Variants of an antibody Fv against a NifU-like protein

The target was the Fe-S cluster formation NifU-like protein from Rhodospirillales.

Target sequence: MNEELYGEAIKDLAAREPVVLDGADASATLDNPLCGDRVTLDVRMEGGRVAAIGHRVKGCLLCKAAATLAAGTAPGLGAEGAARLLDQVSNMLKTGAEPALPALAAFIPVRPHKSRHACVLLPFKALAKVLAAPIP

Starting Fv sequence: VH: QVQLVQSGAEVKKPGSSVKVSCKASGYTDINPLISWVRQAPGQGLEYLGYINIFFGLTNYNDKFKGRVTITADKSTSTAYMELSSLRSEDTAVYYCARIGTTKSRSAFDVWGQGTMVTVSS VL: DVVMTQSPLSLPVTLGQPASISCRSSQSLLDSYGKNYLYWFQQRPGQSPRRLIYKASNRDSGVPDRFSGSGSGTDFTLKISRVEAEDVGVYYCMQSQELPYTFGQGTKLEIK

The two are predicted to dock like this:
Amino acid sequence: MNEELYGEAIKDLAAREPVVLDGADASATLDNPLCGDRVTLDVRMEGGRVAAIGHRVKGCLLCKAAATLAAGTAPGLGAEGAARLLDQVSNMLKTGAEPALPALAAFIPVRPHKSRHACVLLPFKALAKVLAAPIP
Amino acid sequence: QVQLVQSGAEVKKPGSSVKVSCKASGYTDINPLISWVRQAPGQGLEYLGYINIFFGLTNYNDKFKGRVTITADKSTSTAYMELSSLRSEDTAVYYCARIGTTKSRSAFDVWGQGTMVTVSS
Amino acid sequence: DVVMTQSPLSLPVTLGQPASISCRSSQSLLDSYGKNYLYWFQQRPGQSPRRLIYKASNRDSGVPDRFSGSGSGTDFTLKISRVEAEDVGVYYCMQSQELPYTFGQGTKLEIK
């Protein structure tokens, strides 16, 4: 067990109860084959922007914490905003860029653990996916 | 039973600022999008902006750019709207209203009671 | 900005008679899935606005069935089949398709 990865901010985010959404306009499910994480995001849209979001996560503590953060940020975002958020998280982890949002600082300890970057990115990838695709 | 409770009426002089609060309380809505709308006496409704309380992500109506600042305190589920460089034309009732929840059908389903702001010399 | 135009702006009605309020938008409010981002609000004297209709035609819980919304794209109508004394107030349409959110000018309903 690596205690450095599981600071109090990560544990707090991971412990928050996911919101269940009744009646979604769009959903996306993504899997991380390396660690078996699965994230599903359900969104209700208001004029091309997220009005409400629900999430379901099966996975590690990092994925759960990241899903809480992605879902917490999503209201008000459109497709471009979600894509930008994904890039900001990826750059913070992979290039050492400063966190674009204060809450992302909780994931700074993950930087040296490259095999765990995918756990953090998965919920943000799901958010970008659900908002990028036109919904038939 | 979601409620939006606003701060009390204010009387201000031209050139000053006002800050109105809107506390969201209720059942399970821990991540509301809170918008601000005003209504001058005898006039219609006018959108000012909104905030995502969790991260402080905002949108502003460009009509008010530079004068409106919307902020939030996540720990108290409270949104704030500050209007600067007040003029007599800013005399209005200021409302907060909710956007987005898992149980409501989206925009503006819950409104605060309104805060009267009077700007007079 | 999307311009919302209501007519009439003043609507005197005899008690028990029908009333109809028109709202037009400068751009379509219809998405590719058939949803119209158009809302109707009622503001009784001295009160906050109350949502009556969401997404053009869906009546909110607790709103009397004498209220109905219709229309699509750019033309929308709120109807009251039999006006009652409690219906006095100002009615607003609002669009949420584009930011900034915009309202119609309001229609003041009065009993003759």

All structures and binding outcomes here were predicted by computer, not measured.

Candidate 1 put histidine in place of H:Asn52, which hydrogen-bonded to the backbone of target Gly72. (H: and L: mark the binder's sequentially numbered heavy and light chains; target residues have no prefix.) The prediction was that this swap might render the binder far less potent than the starting design, the first baseline. Histidine could not be placed reliably, perhaps because its ring did not fit where the small amide met the target backbone.

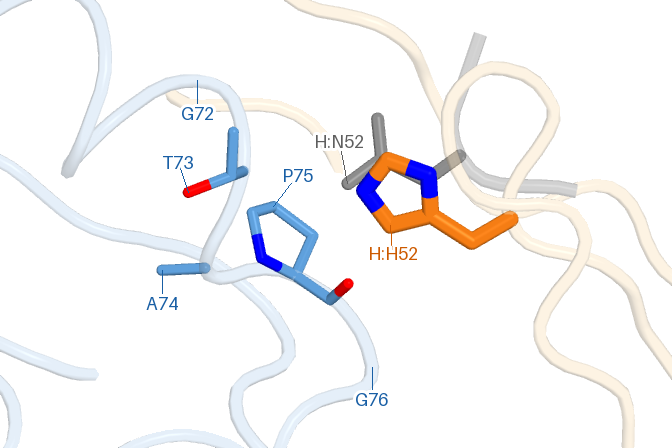
Histidine (orange) in place of H:Asn52 (gray), with target residues Gly72 through Gly76 in blue. Only one of the repeated predictions is pictured each time, with dashes for its possible hydrogen bonds; the discussion ignores those that don't recur across predictions.

Candidate 2 had aspartate in place of H:Leu57, which rested against Leu77. By the model's reckoning, it was a far weaker binder than the baseline. No dependable binding geometry emerged, but burying a charge beside a hydrophobic side chain was probably costly.

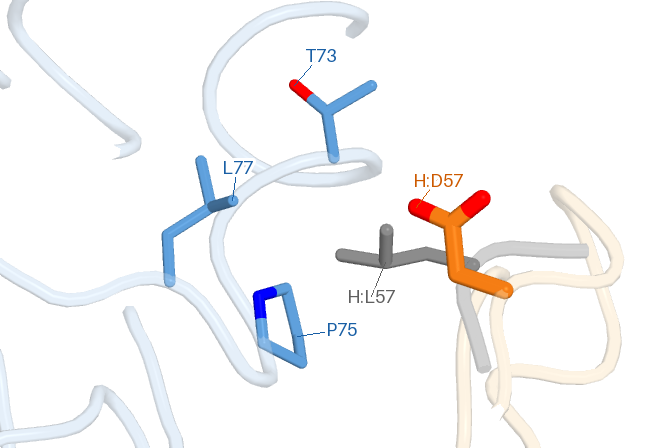
Aspartate in place of H:Leu57, with target Thr73, Pro75 and Leu77.

Candidate 3 carried leucine in place of H:Thr101, which grazed Arg44, Ala51 and Ala52. If this swap were made, the model suggested, binding would be compromised. The leucine's position was uncertain, so no contact explained the loss.

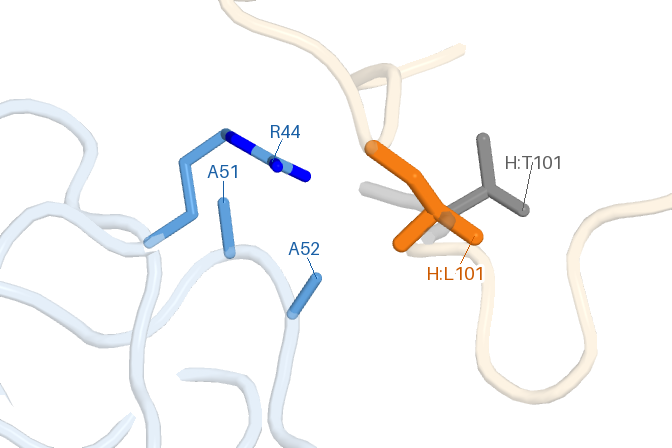
Leucine in place of H:Thr101, with target Arg44, Ala51 and Ala52.

Candidate 4 put glutamine in place of H:Asn31, which lay against Gly72. The swap strengthened predicted binding and entered the baseline. Glutamine only brushed Ala71 and Pro75. Elsewhere, H:Ala107 met Glu46 and H:Arg105 no longer sat close to the like-charged Arg44, while H:Phe55 lost Ala103 and L:Tyr33 lost Ile135. The longer amide may have let the Fv settle more favorably, though its own light contacts explained little.

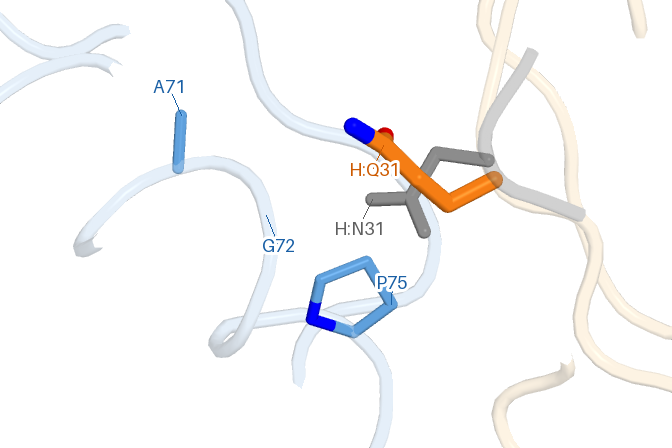
Glutamine in place of H:Asn31, with target Ala71, Gly72 and Pro75.

Candidate 5 had glutamate in place of L:Tyr101, a CDR-L3 residue in faint contact with Glu46 and Arg49. Modelling indicated that this might leave the binder much less potent than the baseline. The new side chain could not be located with confidence. Repulsion from Glu46 and loss of the aromatic ring were both plausible causes.

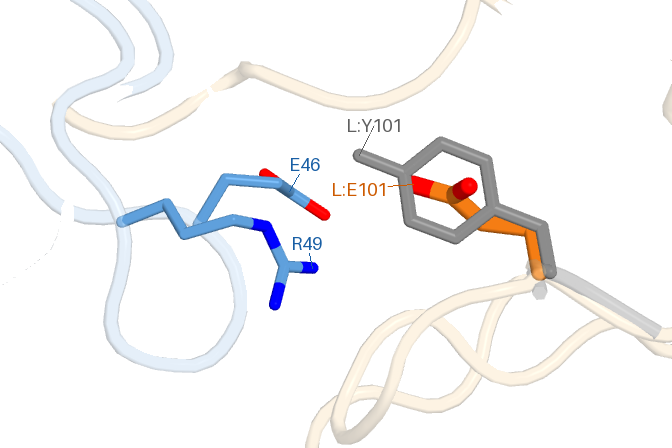
Glutamate in place of L:Tyr101, laid onto the baseline's pose, with target Glu46 and Arg49.

Candidate 6 carried isoleucine in place of H:Leu57, which by then only skimmed Thr73 and Leu77. The model judged it a stronger binder, and it became the baseline. Isoleucine packed against Thr73 and Leu101. Because it matches leucine in size but branches closer to the backbone, at the beta carbon, the gain probably came from shape.

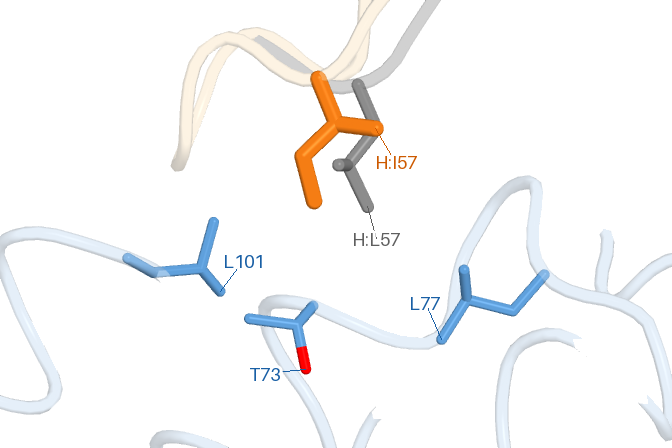
Isoleucine in place of H:Leu57, with target Thr73, Leu77 and Leu101.

Candidate 7 put glutamate in place of L:Gln97, which lightly touched Gly47, Gly48 and Arg49. Were this swap made, binding would be expected to suffer, and the baseline stood. Glutamate remained at the fringe of Gly47 and Arg49 and formed no salt bridge with the arginine. Its charge may have lost some contact with water without gaining a partner.

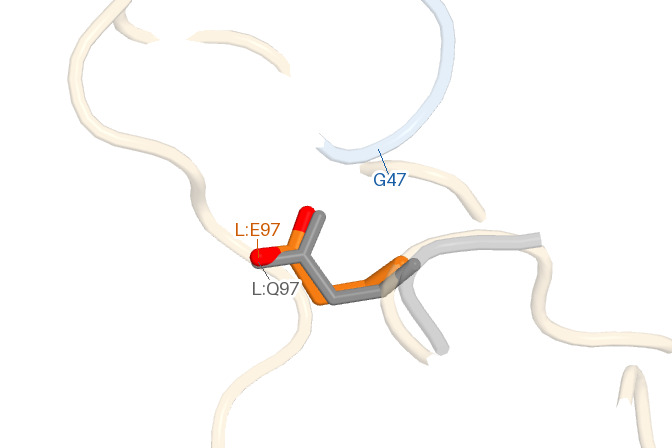
Glutamate in place of L:Gln97, with target Gly47.

Candidate 8 combined serine in place of H:Pro32, serine in place of H:Arg105 and leucine in place of L:Tyr37. The proline had rested on Pro75, the arginine had grazed Arg44, and the tyrosine had covered Met45, Glu46 and Gly47. Together the swaps greatly strengthened computed binding, and all three were carried forward. Neither serine held a steady target contact, and the leucine kept only Glu46. The Fv shifted, bringing H:Ile30 onto Arg16, H:Phe55 onto Leu13 and H:Lys103 onto Arg44. Meanwhile H:Leu33 left Pro75, and H:Tyr50 lost both its packing and its hydrogen bond at Gly76. A freer CDR-H1, less positive charge near Arg44 or reduced bulk in CDR-L1 could have allowed this new fit, but no single swap could be credited.

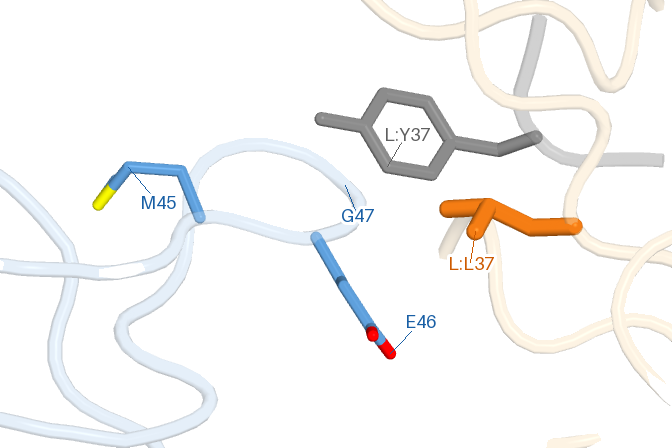
Leucine in place of L:Tyr37, with target Met45, Glu46 and Gly47.

Candidate 9 had arginine in place of H:Thr102, whose backbone hydrogen-bonded to Arg44. The prediction was that the binder might remain about as potent as the baseline, which was retained. Arginine made the same bond, presumably because a main-chain contact depended little on the side chain.

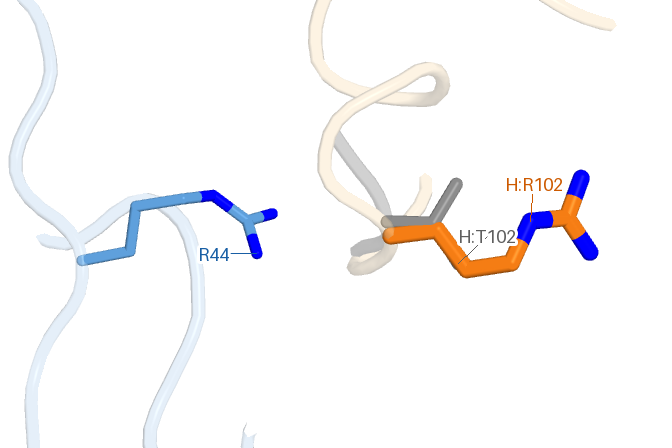
Arginine in place of H:Thr102, with target Arg44.

Candidate 10 carried threonine in place of L:Leu99, which leaned on Arg49. By the model's estimate, it was about as good a binder as the baseline, and leucine stayed. The shorter threonine hardly reached Arg49, suggesting that this packing contributed little.

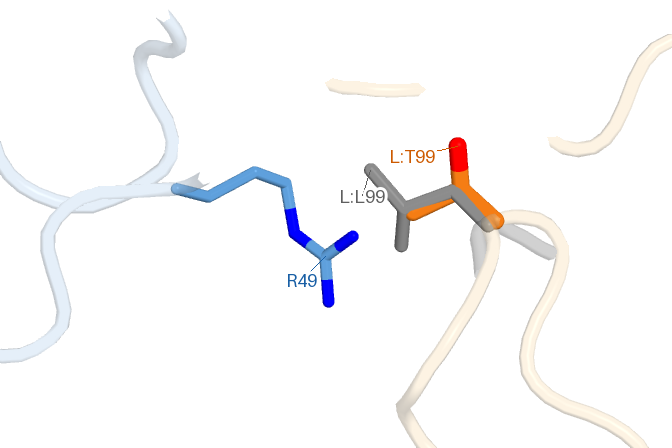
Threonine in place of L:Leu99, with target Arg49.

Candidate 11 put threonine in place of H:Ile57, which sat against Thr73 and Leu101. If this swap were made, the model indicated, binding would probably improve, so it joined the baseline. Threonine touched the same two residues, leaving the gain unexplained by contacts alone. A small, uncharged, beta-branched side chain may have suited a partly exposed spot, consistent with the poorer showing of leucine and aspartate.

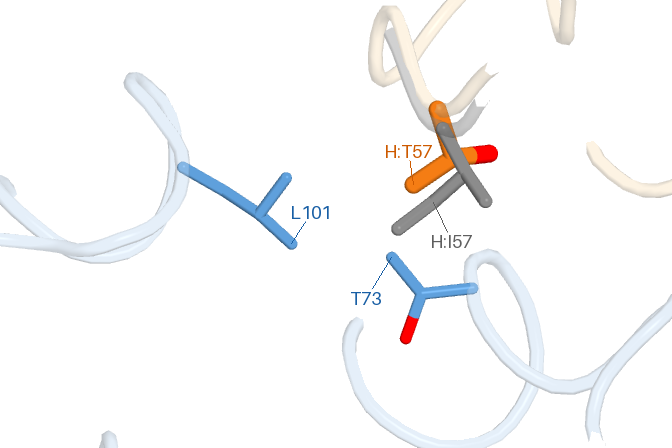
Threonine in place of H:Ile57, with target Thr73 and Leu101.

Candidate 12 had asparagine in place of H:Gln31, which now hydrogen-bonded to the Ile53 backbone and packed against Ile53 and Pro75. The swap weakened predicted binding and was dropped. Asparagine kept both Ile53 contacts and added a bond to the Gly72 backbone, but lost Pro75. Elsewhere, H:Leu33 met Pro75, H:Thr101 met Ala52 and L:Tyr39 bonded to Glu46, while H:Lys103 and L:Lys55 lost their packing against Arg44 and Glu46, respectively. Glutamine had thus outranked asparagine in two settings, so its reach may have mattered more than extra hydrogen bonds.

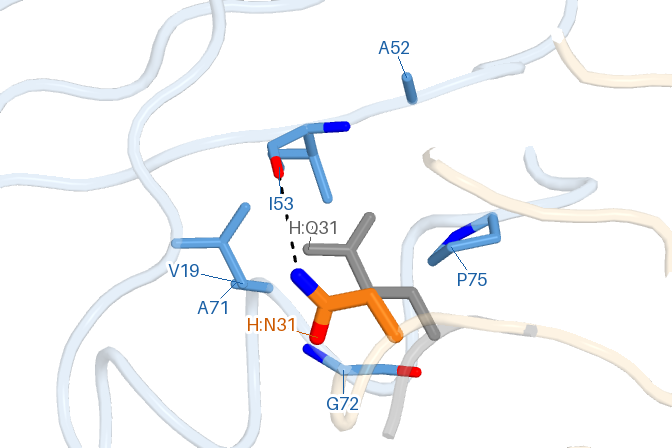
Asparagine in place of H:Gln31, with target Val19, Ala52, Ile53, Ala71, Gly72 and Pro75.

Candidate 13 carried asparagine in place of H:Phe55, whose ring lay among Leu13, Leu69, Gly72, Thr73 and Ala103. The model rated it a weaker binder than the baseline. Asparagine packed only against Leu101, H:Thr57 lost Thr73 and Leu101, and H:Lys103 left Arg44. There were new contacts from H:Leu33 and H:Asn52 to Pro75 and from H:Phe54 to Leu69, but they apparently did not compensate. A small polar amide was probably a poor cover for this largely nonpolar helical patch.

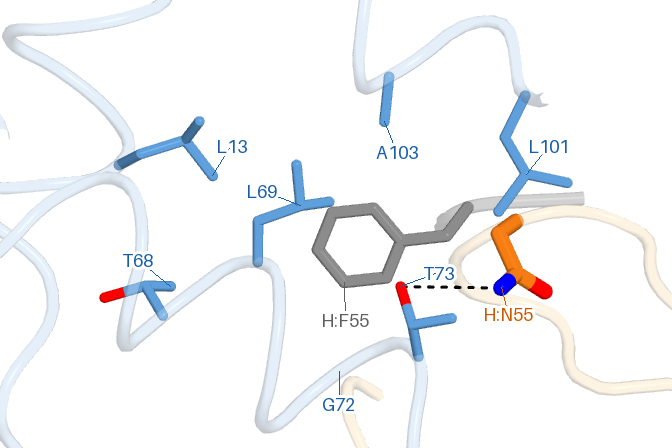
Asparagine in place of H:Phe55, with target Leu13, Thr68, Leu69, Gly72, Thr73, Leu101 and Ala103.

Candidate 14 put glutamate in place of H:Thr102, which held Arg44 through a main-chain hydrogen bond. With this swap, binding would be expected to stay essentially untouched, and it was not adopted. The bond persisted, H:Phe54 gained contact with Arg16, and H:Ser106 bonded to Glu46. Glutamate formed no salt bridge with Arg44, which may be why the opposite charge brought no clear benefit.

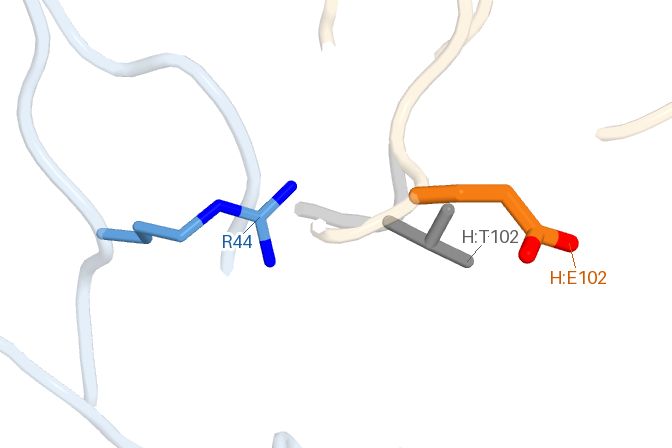
Glutamate in place of H:Thr102, with target Arg44.

Candidate 15 again had arginine in place of H:Thr102, the backbone partner of Arg44. The swap left modelled binding roughly unchanged, and threonine remained. The hydrogen bond survived once more. With neutral, acidic and basic residues faring alike, this position appeared to work through its main chain.

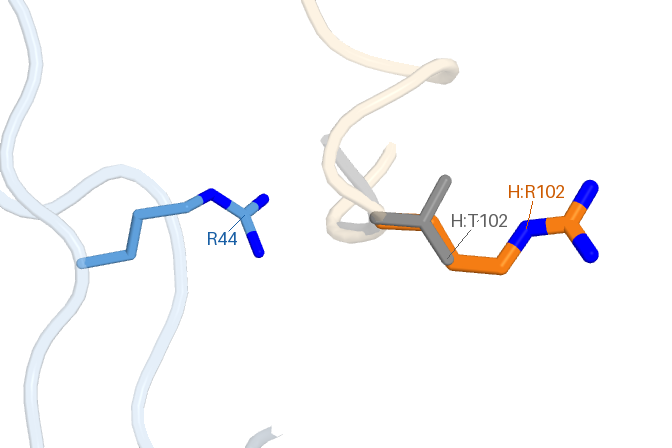
Arginine in place of H:Thr102, beside target Arg44.

Candidate 16 carried aspartate in place of H:Lys103, which lay along Arg44. The calculation suggested that the binder might be about equally potent, so the baseline held. Aspartate sat near the like-charged Glu46, while H:Phe54 picked up Arg16. With both a basic and an acidic target residue nearby, neither charge may have had a clear advantage.

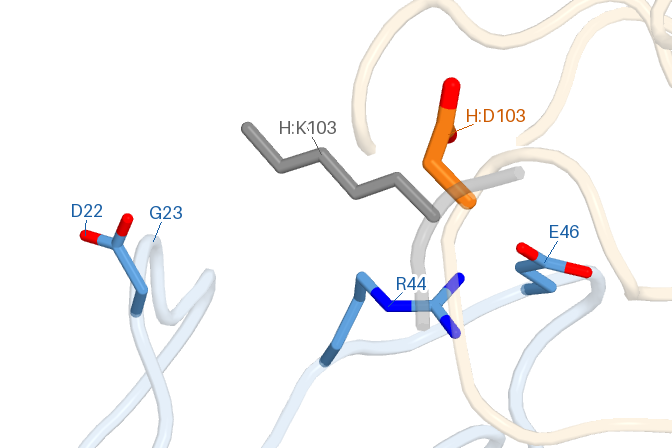
Aspartate in place of H:Lys103, with target Asp22, Gly23, Arg44 and Glu46.

The best design overall was candidate 11, which had a confidently modelled interface and was predicted to bind far better than the start. It differed from the start by H:Gln31, H:Ser32, H:Thr57, H:Ser105 and L:Leu37.

Final Fv sequence: VH: QVQLVQSGAEVKKPGSSVKVSCKASGYTDIQSLISWVRQAPGQGLEYLGYINIFFGTTNYNDKFKGRVTITADKSTSTAYMELSSLRSEDTAVYYCARIGTTKSSSAFDVWGQGTMVTVSS VL: DVVMTQSPLSLPVTLGQPASISCRSSQSLLDSYGKNLLYWFQQRPGQSPRRLIYKASNRDSGVPDRFSGSGSGTDFTLKISRVEAEDVGVYYCMQSQELPYTFGQGTKLEIK

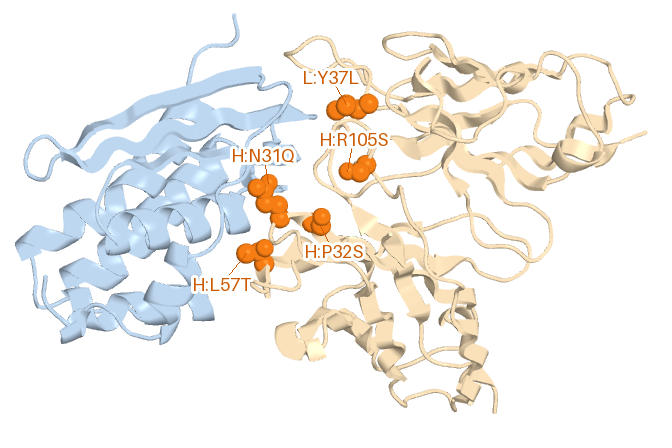
The whole final complex, with the target pale blue, the binder pale orange and the side chains that differ from the start as orange spheres.

Against this target, the predictions favored a large hydrophobic side chain such as H:Phe55 on the helical patch around Leu13, Leu69 and Ala103. Beside it, they favored an uncharged, beta-branched residue against Thr73 and Leu101, with H:Thr57 the best of those tried. Exposed target backbone was best met by amides of suitable length: H:Gln31 at Ile53 and H:Asn52 at Gly72.

The charged stretch from Arg44 to Arg49 was held largely by the binder's main chain, through H:Thr101, H:Thr102, L:Ser96 and L:Gln97. Salt bridges from L:Lys35 to Asp25 and from L:Lys55 to Glu46 added to it, though no swap tested them. The predictions also favored the smaller H:Ser32, H:Ser105 and L:Leu37 as a set, and tolerated the swaps tried at H:Thr102, H:Lys103 and L:Leu99. They argued against histidine for H:Asn52, leucine for H:Thr101, asparagine for H:Gln31 or H:Phe55, and acidic residues in the positions of H:Thr57, L:Gln97 and L:Tyr101.